# Mutating a nanobody against a bacterial HEPN domain-containing protein

The target was a bacterial HEPN domain-containing protein.

Target sequence: MNRRDLKNLALTRLKEVEVLLNNRQYSGAYYLSGYVIECTLKACIAKQTHKFDFPDKKNVIDSYTHDLEKLVKVAKLDTQLKSALNDPNFSSRWLEVKDWSEESRYQKHNRQKALDIYSAITDPNHGVLQWVQQHW

Starting nanobody, numbered sequentially rather than by an antibody scheme: ELQLVESGGGLVQAGGSLTVSCAASGRTFNIATMGWSRQAPGKERELVAVITFAGITIYADTVKGRFTISRDNAKNTLYLQMNSLKPEDTAMYYCAALDLSSLLRWYWGQGTQVTVSG

Predicted starting complex, target first:
């Protein structure tokens, strides 16, 4: 899956989150919300990969994680993240998003939790999505 | 390209009401969430409210119970009804729309000024 495919997948996941929210399926909306950011971070990782490069085996294995903080490190965005976290408005959105994991598929999430992560991702001023898009 | 134009700003007395609106034009067929943000002099722009395509709303705590966001999807128009206005509500109010067409971009209007005098 290339960089363009990962960007398109992030778009698809966000559309699916919108549909789930609009139909009051809050646990599903929360679950898919994290994949929006996962896909955008994987697009950042794909941007680093050059044609004919032999990527480090550790970085290839590490990119198969759903841990968003690990994906930031594999994307080599950890310094940029540290700088962005100096803004308390961005920091609060990142804290809401970073605790997401694929294990949320086994968990029940109420309306407030689904809207909190959606807002933390999509906030036009301080959201996580617009921050990652600066690098993808 | 998607364009957003705000209108309806003006001067209003404290305790008064005002409605601002935002008309979307151009490539409007993939607009998902729309919202209002505001920026007071010397402050960062902050989210006021957002509304999803099907009408799910999120409000900043500072405006809950006083402001109502709504949208008319047929007209591609966003509204913000502001009641019980306070001097601290004085700001430039910006319309924003999330375009899901290709790059997940937020588009911004140029803003409309709301001034609340005591």
């Amino acid at each position: 899956m290339n960089r363009r495919d990962l960007k398109n997948l992030a778009l698809t996941r966000l559309k699916e989150v919108e549909v789930l929210l609009n139909n009051r399926q809050y646990s599903g909306a929360y679950y898919l919300s994290g994949y929006v950011i996962e896909c955008t971070l994987k697009a950042c990782i794909a941007k680093q990969t050059h044609k004919f490069d032999f990527p480090d085996k550790k970085n290839v294995i590490d990119s198969y994680t759903h841990d968003l903080e690990k994906l930031v490190k594999v994307a080599k965005l950890d310094t940029q993240l540290k700088s962005a976290l100096n803004d308390p408005n961005f920091s609060s959105r990142w804290l809401e998003v970073k605790d997401w994991s694929e294990e949320s598929r086994y968990q029940k999430h109420n309306r407030q939790k689904a809207l909190d992560i959606y807002s933390a991702i999509t906030d036009p001023n301080h959201g996580v999505l617009q921050w990652v898009q600066q690098h993808w | 390209e998607l364009q957003l134009v705000e209108s309806g700003g003006g001067l209003v007395q404290a305790g008064g009401s005002l409605t601002v609106s935002c008309a979307a034009s151009g490539r409007t067929f993939n607009i998902a969430t729309m919202g209002w943000s505001r920026q007071a002099p010397g402050k960062e722009r902050e989210l006021v409210a957002v509304i999803t395509f099907a009408g799910i709303t999120i409000y900043a705590d500072t405006v809950k119970g006083r402001f109502t966001i709504s949208r008319d999807n047929a007209k591609n128009t966003l509204y913000l009804q502001m009641n019980s206005l306070k001097p601290e509500d004085t700001a430039m109010y910006y319309c924003a729309a999330l375009d899901l067409s290709s790059l997940l971009r937020w588009y911004w209007g140029q803003g409309t000024q709301v001034t609340v005098s005591g």

None of these binders was made or tested; all structures and outcomes were computed.

## Trial 1: I58H and W106D

In the starting binder, I58 in CDR2 rested on target L115. W106 in CDR3 lay against target T122 and P124 and hydrogen-bonded to the T122 backbone. The two mutations were predicted to destabilize the complex greatly.

The variant could not be placed reliably, so its contacts were unknown. Both mutations replaced a hydrophobic contact residue with a more polar one, and either could have been responsible. The starting design remained the current lead.

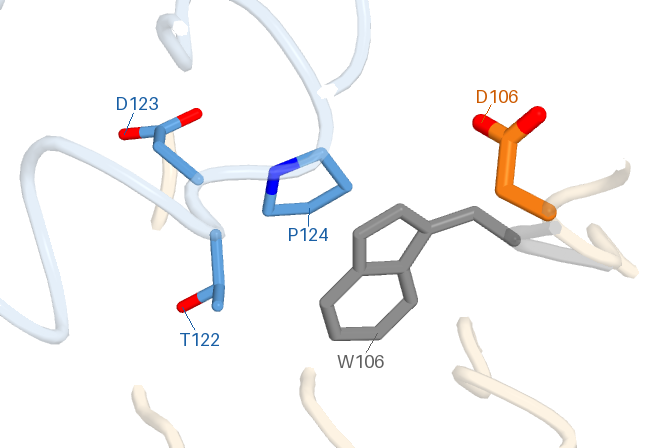
W106D laid onto the earlier pose, with the old side chain gray, the new one orange, and target T122, D123 and P124 blue. Each close-up shows one of several predicted models, with close polar atoms joined by dashes; some don't hold up in repeat predictions, and the text doesn't count them.

## Trial 2: L103D and W106S

L103 in CDR3 made a backbone hydrogen bond with target Q133, while W106 covered target T122 and P124. Compared with the current lead, the variant showed a large loss of predicted affinity.

No dependable pose emerged. Both trials so far had removed the ring at 106, suggesting that this patch needed nonpolar cover, although neither isolated that change.

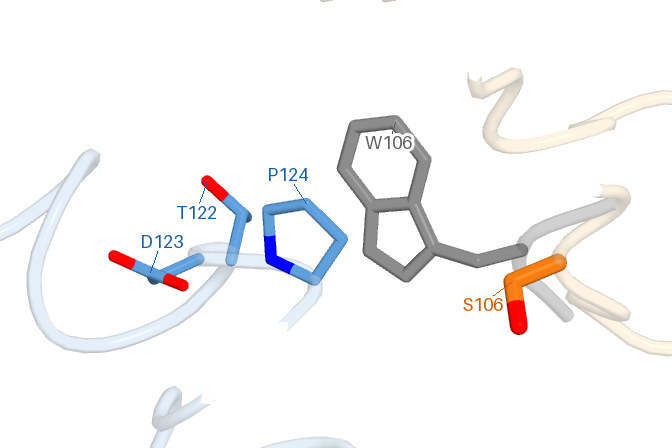
W106S laid onto the earlier pose, beside target T122, D123 and P124.

## Trial 3: A54V and I56Y

In CDR2, A54 touched target N22 and I56 touched target L115. The variant's modelled engagement with the target intensified greatly.

V54 reached target E18 and V19 as well as N22. Y56 kept L115, added target L21 and N22, and hydrogen-bonded to target R111. Binder F53 also settled against target K15 and E18, gaining a backbone hydrogen bond to E18, while binder T33 lost its bond to target Y118. The larger side chains probably filled space along the target's helices. This variant became the current lead.

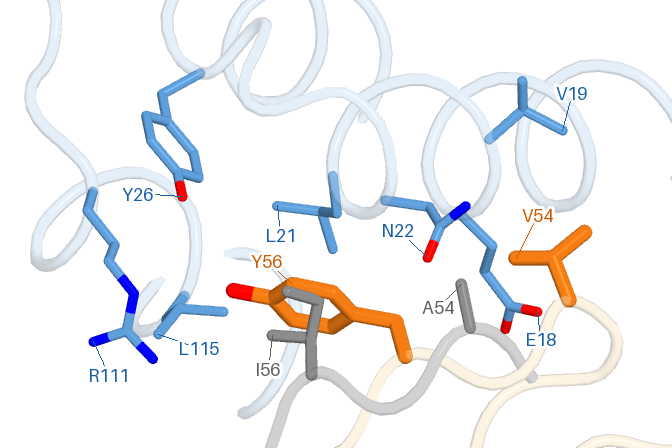
A54V and I56Y with target E18, V19, L21, N22, R111 and L115.

## Trial 4: T52N and G55S

In the current lead's CDR2, T52 leaned on target E18 and G55 grazed target N22. The computed outcome was a less stable complex.

N52 still met E18, but S55 made no lasting contact, and binder F53 lost its backbone bond to E18. Threonine's branching and glycine's flexibility both influence loop shape, so either replacement may have shifted CDR2. Neither was kept.

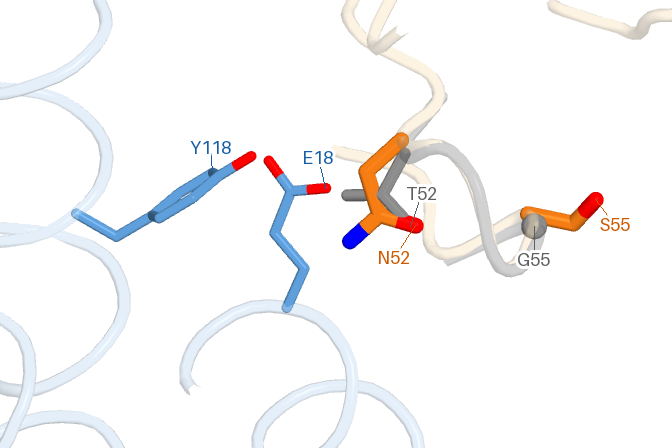
T52N and G55S with target E18 and Y118.

## Trial 5: A96G and S102E

In CDR3, A96 had no persistent target contact and S102 only brushed target L11. Relative to the current lead, predicted affinity fell sharply.

The pose was too uncertain for contacts to explain this. Glycine may have loosened the base of the loop, or glutamate may have been poorly suited to a leucine neighbour.

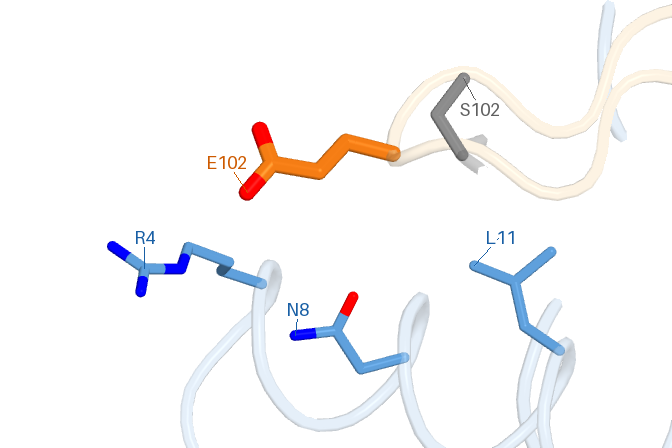
S102E with target R4, N8 and L11.

## Trial 6: S102Y and L104V

S102 lay at the edge of target L11, whereas L104 nestled among target A10, L11, L129 and W136 and made a backbone hydrogen bond with Q133. The variant's engagement was expected to fade severely.

No trustworthy pose was found. Valine is one carbon shorter than leucine and may have underfilled that hydrophobic pocket, although crowding by the new tyrosine was also possible.

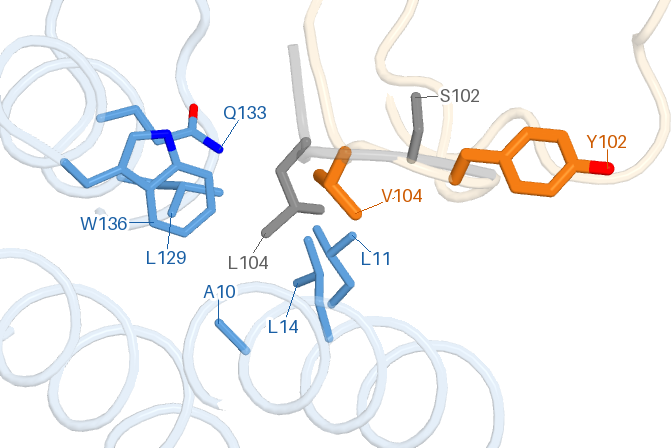
L104V and S102Y with target A10, L11, L129, Q133 and W136.

## Trial 7: F53L and Y56G

F53 lay against target K15 and E18, with a backbone bond to the latter. Y56 spanned target L21, N22 and L115 and bonded to R111. Together, the mutations strongly destabilized the modelled complex.

The new contacts could not be established. Two aromatic rings had left CDR2, and glycine offered no side chain in return, so lost packing was a plausible cause.

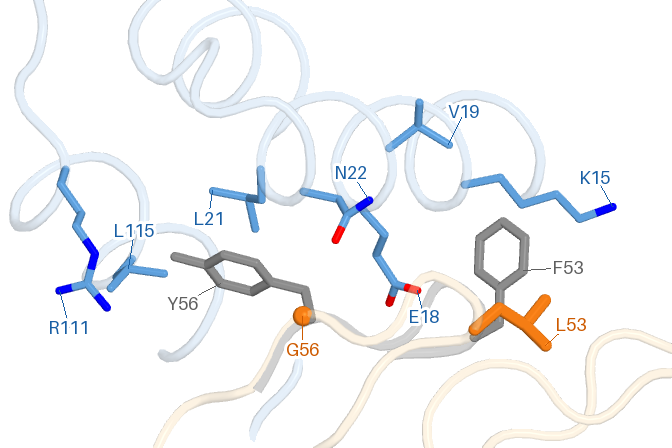
F53L and Y56G laid onto the earlier pose, with target K15, E18, L21, N22, R111 and L115.

## Trial 8: F53I and A96I

F53 contacted target K15 and E18, while A96 had no regular partner on the target. Against the current lead, this binder showed much lower predicted affinity.

Its placement was unresolved. Both aliphatic replacements of F53 had now accompanied large losses, hinting that a flat ring better suited the long lysine and glutamate side chains. Each, however, came with a second mutation.

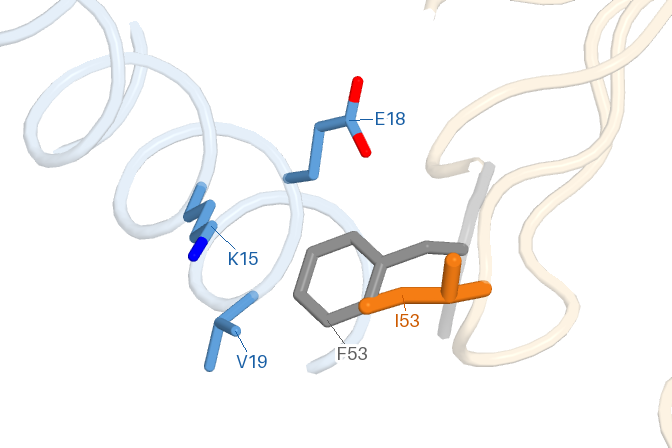
F53I laid onto the earlier pose, near target K15, E18 and V19.

## Trial 9: T33R and V54F

T33 in CDR1 hydrogen-bonded to target E18, and V54 touched target E18, V19 and N22. Computed engagement weakened greatly.

Despite its opposite charge, R33 only skimmed E18, along with target Y118, T122 and P124. F54 kept V19 and N22 but not E18. Binder F53 lost its bond to E18, and binder Y56 lost N22. The extra bulk probably displaced the loops from this helix.

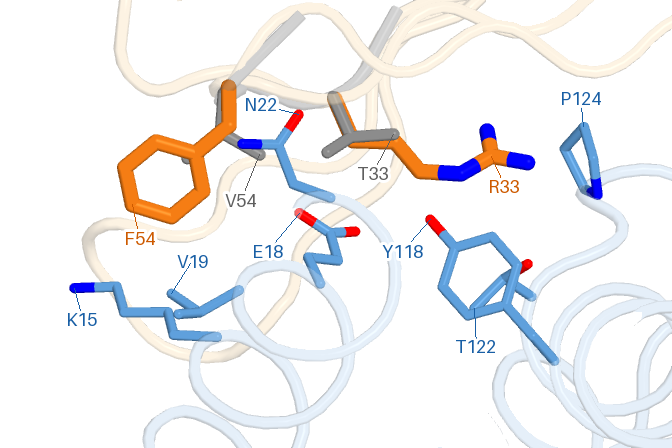
T33R and V54F with target E18, V19, N22, Y118, T122 and P124.

## Trial 10: T33L and L100F

T33 supplied a hydrogen bond to target E18, and L100 in CDR3 sat on target L14 and K15. The predicted result was a far less stable complex.

L33 met target T122 instead, and F100 touched target L11 and K15. CDR2 suffered too: F53 lost its bond to target E18, V54 lost target V19, and Y56 lost target N22. Like arginine, leucine lacked threonine's small size and hydroxyl, which may have mattered, though F100 could also have shifted the binder.

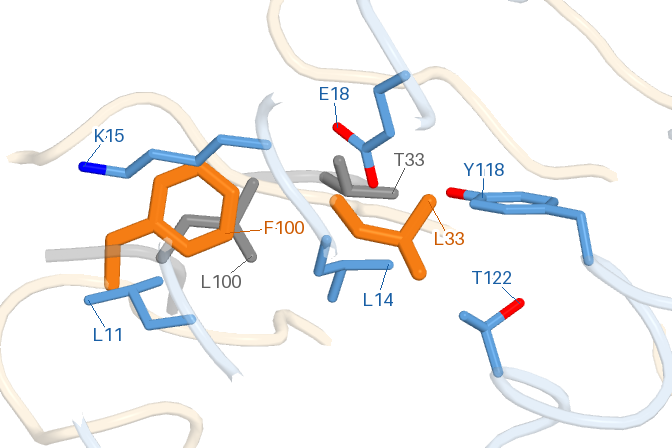
T33L and L100F with target L11, L14, K15, E18 and T122.

## Trial 11: V54Y and Y56W

V54 covered target E18, V19 and N22, while Y56 engaged target L21, N22, L115 and R111. Compared with the current lead, the variant lost much of its expected affinity.

It had no well-defined pose. Enlarging these positions had helped in trial 3, but further growth may have exceeded the available room. Tryptophan also lacked tyrosine's hydroxyl.

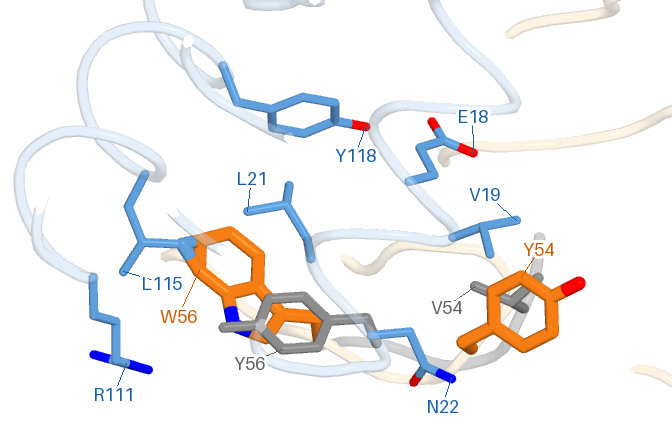
V54Y and Y56W with target E18, V19, L21, N22, R111 and L115.

## Trial 12: T52Y and F53N

T52 and F53 both pressed on target E18, with F53 adding a backbone bond there and a contact with target K15. Modelled engagement dropped steeply.

Y52 lay against target Y118 instead, and N53 scarcely reached target E18 and N22. Binder T33 regained its bond to Y118, but binder R45 lost its bond to target N125, and V54 and Y56 lost target V19 and N22, respectively. The new contacts apparently could not make up for CDR2's looser fit.

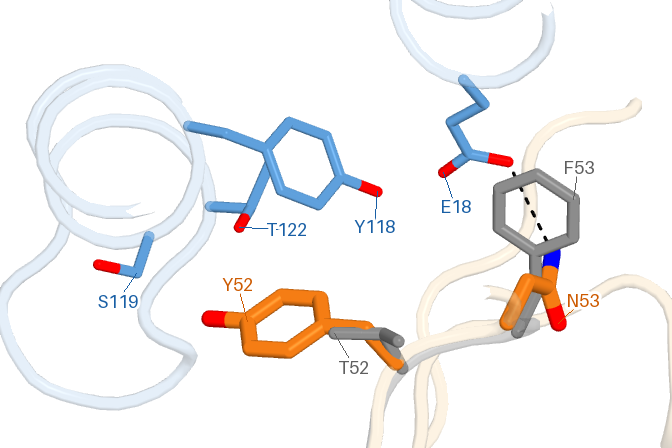
T52Y and F53N, with the old binder laid onto the new pose, near target E18, Y118, S119 and T122.

## Trial 13: T52Y and W106L

In the current lead, T52 touched target E18 and W106 rested on target P124. This pair was computed to destabilize the complex severely.

No reliable contacts could be read. Tyrosine may again have been too large at 52, or leucine may have been a poor substitute for a ring against proline.

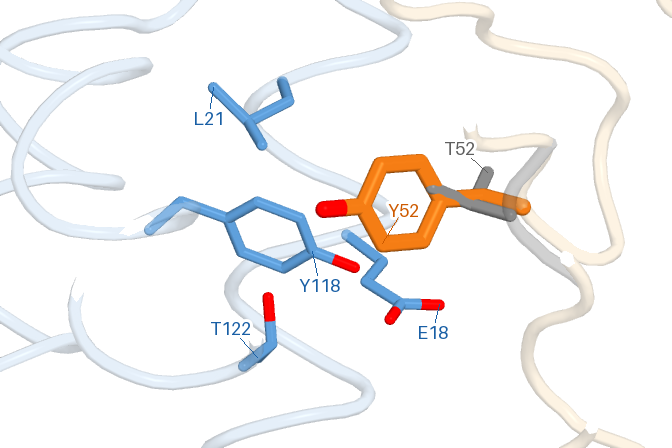
T52Y laid onto the earlier pose, with target E18, L21, Y118 and T122.

## Trial 14: N30S and R105E

N30 in CDR1 made no sustained target contact, and R105 in CDR3 just grazed target Q133. Relative to the current lead, the variant showed a gain in predicted affinity.

Neither new residue held a target contact. Elsewhere, binder E44 gained packing against target H126, and binder W106 gained a hydrogen bond to target Q133. The effect may have been indirect, through charge or loop shape, but the contacts did not settle this. Both mutations joined the current lead.

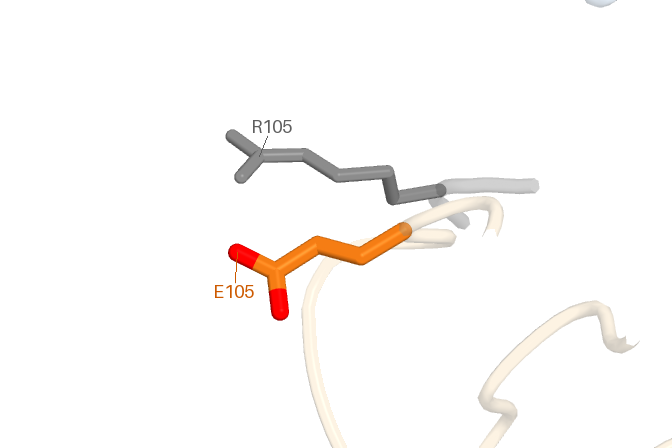
R105E, with no target residue near enough to be drawn.

## Trial 15: L103T and W106F

L103 now only brushed target W136. W106 lay against target T122, P124 and Q130 and bonded to Q133. The variant's engagement was predicted to strengthen.

T103 lightly touched target L11 and W136. F106 gave up the hydrogen bond but kept the packing and added target L129. Binder A96, L98 and W108 gained contacts with target P124, L129 and N125, respectively. In exchange, binder T33 and L100 lost packing on target E18 and L11, and binder E44 lost its bond to target N89.

A smaller ring may have let CDR3 sit closer, although the two mutations were not separated. Both were carried into the current lead.

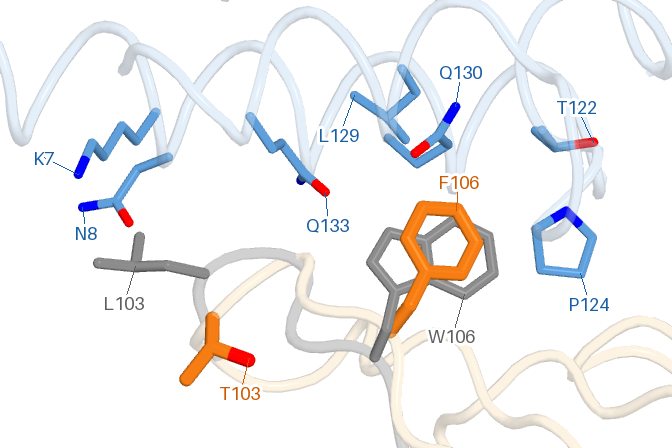
L103T and W106F with target K7, N8, T122, P124, L129, Q130 and Q133.

## Trial 16: I31L and L98A

I31 in CDR1 had no consistent target contact, while L98 in CDR3 leaned on target L129. The modelled outcome was a greatly destabilized complex.

The pose was uncertain. Alanine was probably too short to reach L129, though I31L might also have disturbed the binder's own packing.

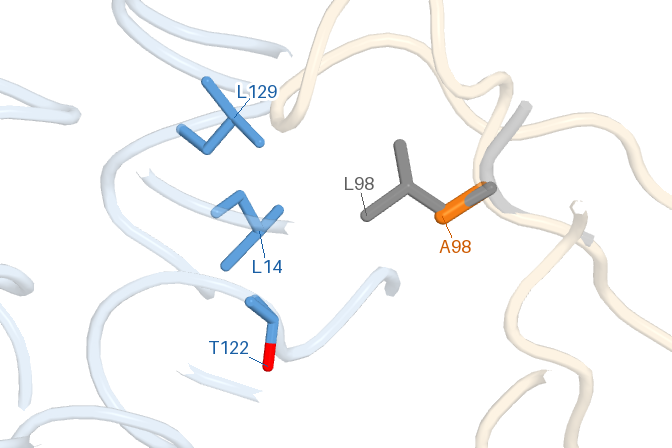
L98A laid onto the earlier pose, with target L14, T122 and L129.

## Trial 17: T33Y and F106H

T33 bonded to target E18, and F106 fitted among target T122, P124, L129 and Q130. Next to the current lead, this binder had far lower computed affinity.

It could not be positioned with confidence. Tyrosine was another bulky replacement at 33, and histidine, although aromatic, was more polar than phenylalanine. Either explanation agreed with earlier trials.

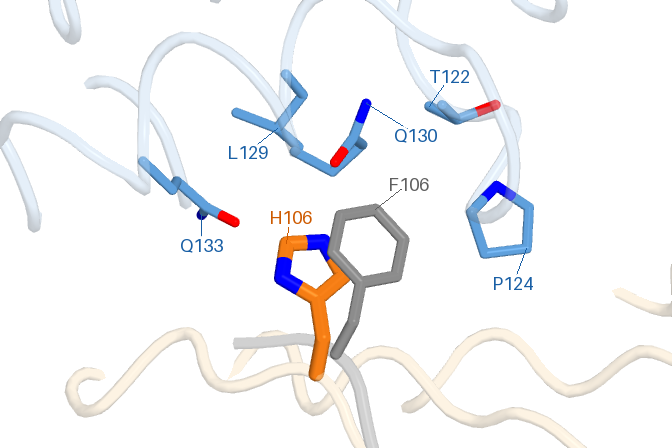
F106H laid onto the earlier pose, with target T122, P124, L129 and Q130.

## Trial 18: I58N and A96F

I58 rested on target L115 and Y118, and A96 touched target P124. Predicted engagement remained about steady.

N58 only grazed target S119, while F96 kept P124. Binder Y56 recovered a bond to target R111, but binder R45 lost its bond to target N125, W108 lost N125, and F106 lost target T122. Gains and losses may have cancelled, and the current lead was retained.

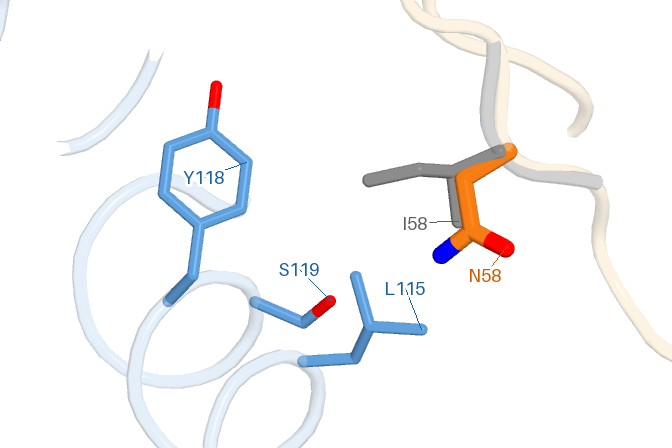
I58N with target L115, Y118 and S119.

## The design with N30S, A54V, I56Y, L103T, R105E and W106F

The best design came from trial 15 and included the mutations of trials 3 and 14. It was predicted to bind far better than the start, with a confidently modelled interface.

Final sequence: ELQLVESGGGLVQAGGSLTVSCAASGRTFSIATMGWSRQAPGKERELVAVITFVGYTIYADTVKGRFTISRDNAKNTLYLQMNSLKPEDTAMYYCAALDLSSTLEFYWGQGTQVTVSG

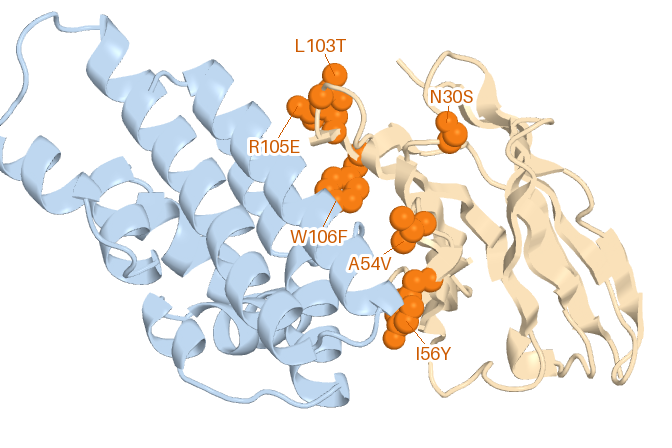
The whole final complex, with the target pale blue, the binder pale orange, and side chains that differ from the start as orange spheres.

## What the predictions favored

In CDR2, the predictions favored F53, a medium-sized V54 and an aromatic Y56 along the target helix from K15 to N22. Small threonines at binder positions 33 and 52 suited target E18.

In CDR3, they favored leucines at 98, 100 and 104 against the largely hydrophobic surface around target L11, L14, L129 and W136. Position 106 did best with a nonpolar aromatic ring beside target P124. Binder framework residues S37, R45, L47 and W108 also met the target's P124 to H126 loop but were never varied.

The predictions argued against bulk at binder positions 33 and 52, large rings at 54, removing the rings at 53 and 56, shortening 98 or 104, and polar or aliphatic residues at 106. Because every trial paired two mutations, each single-position preference remained an inference.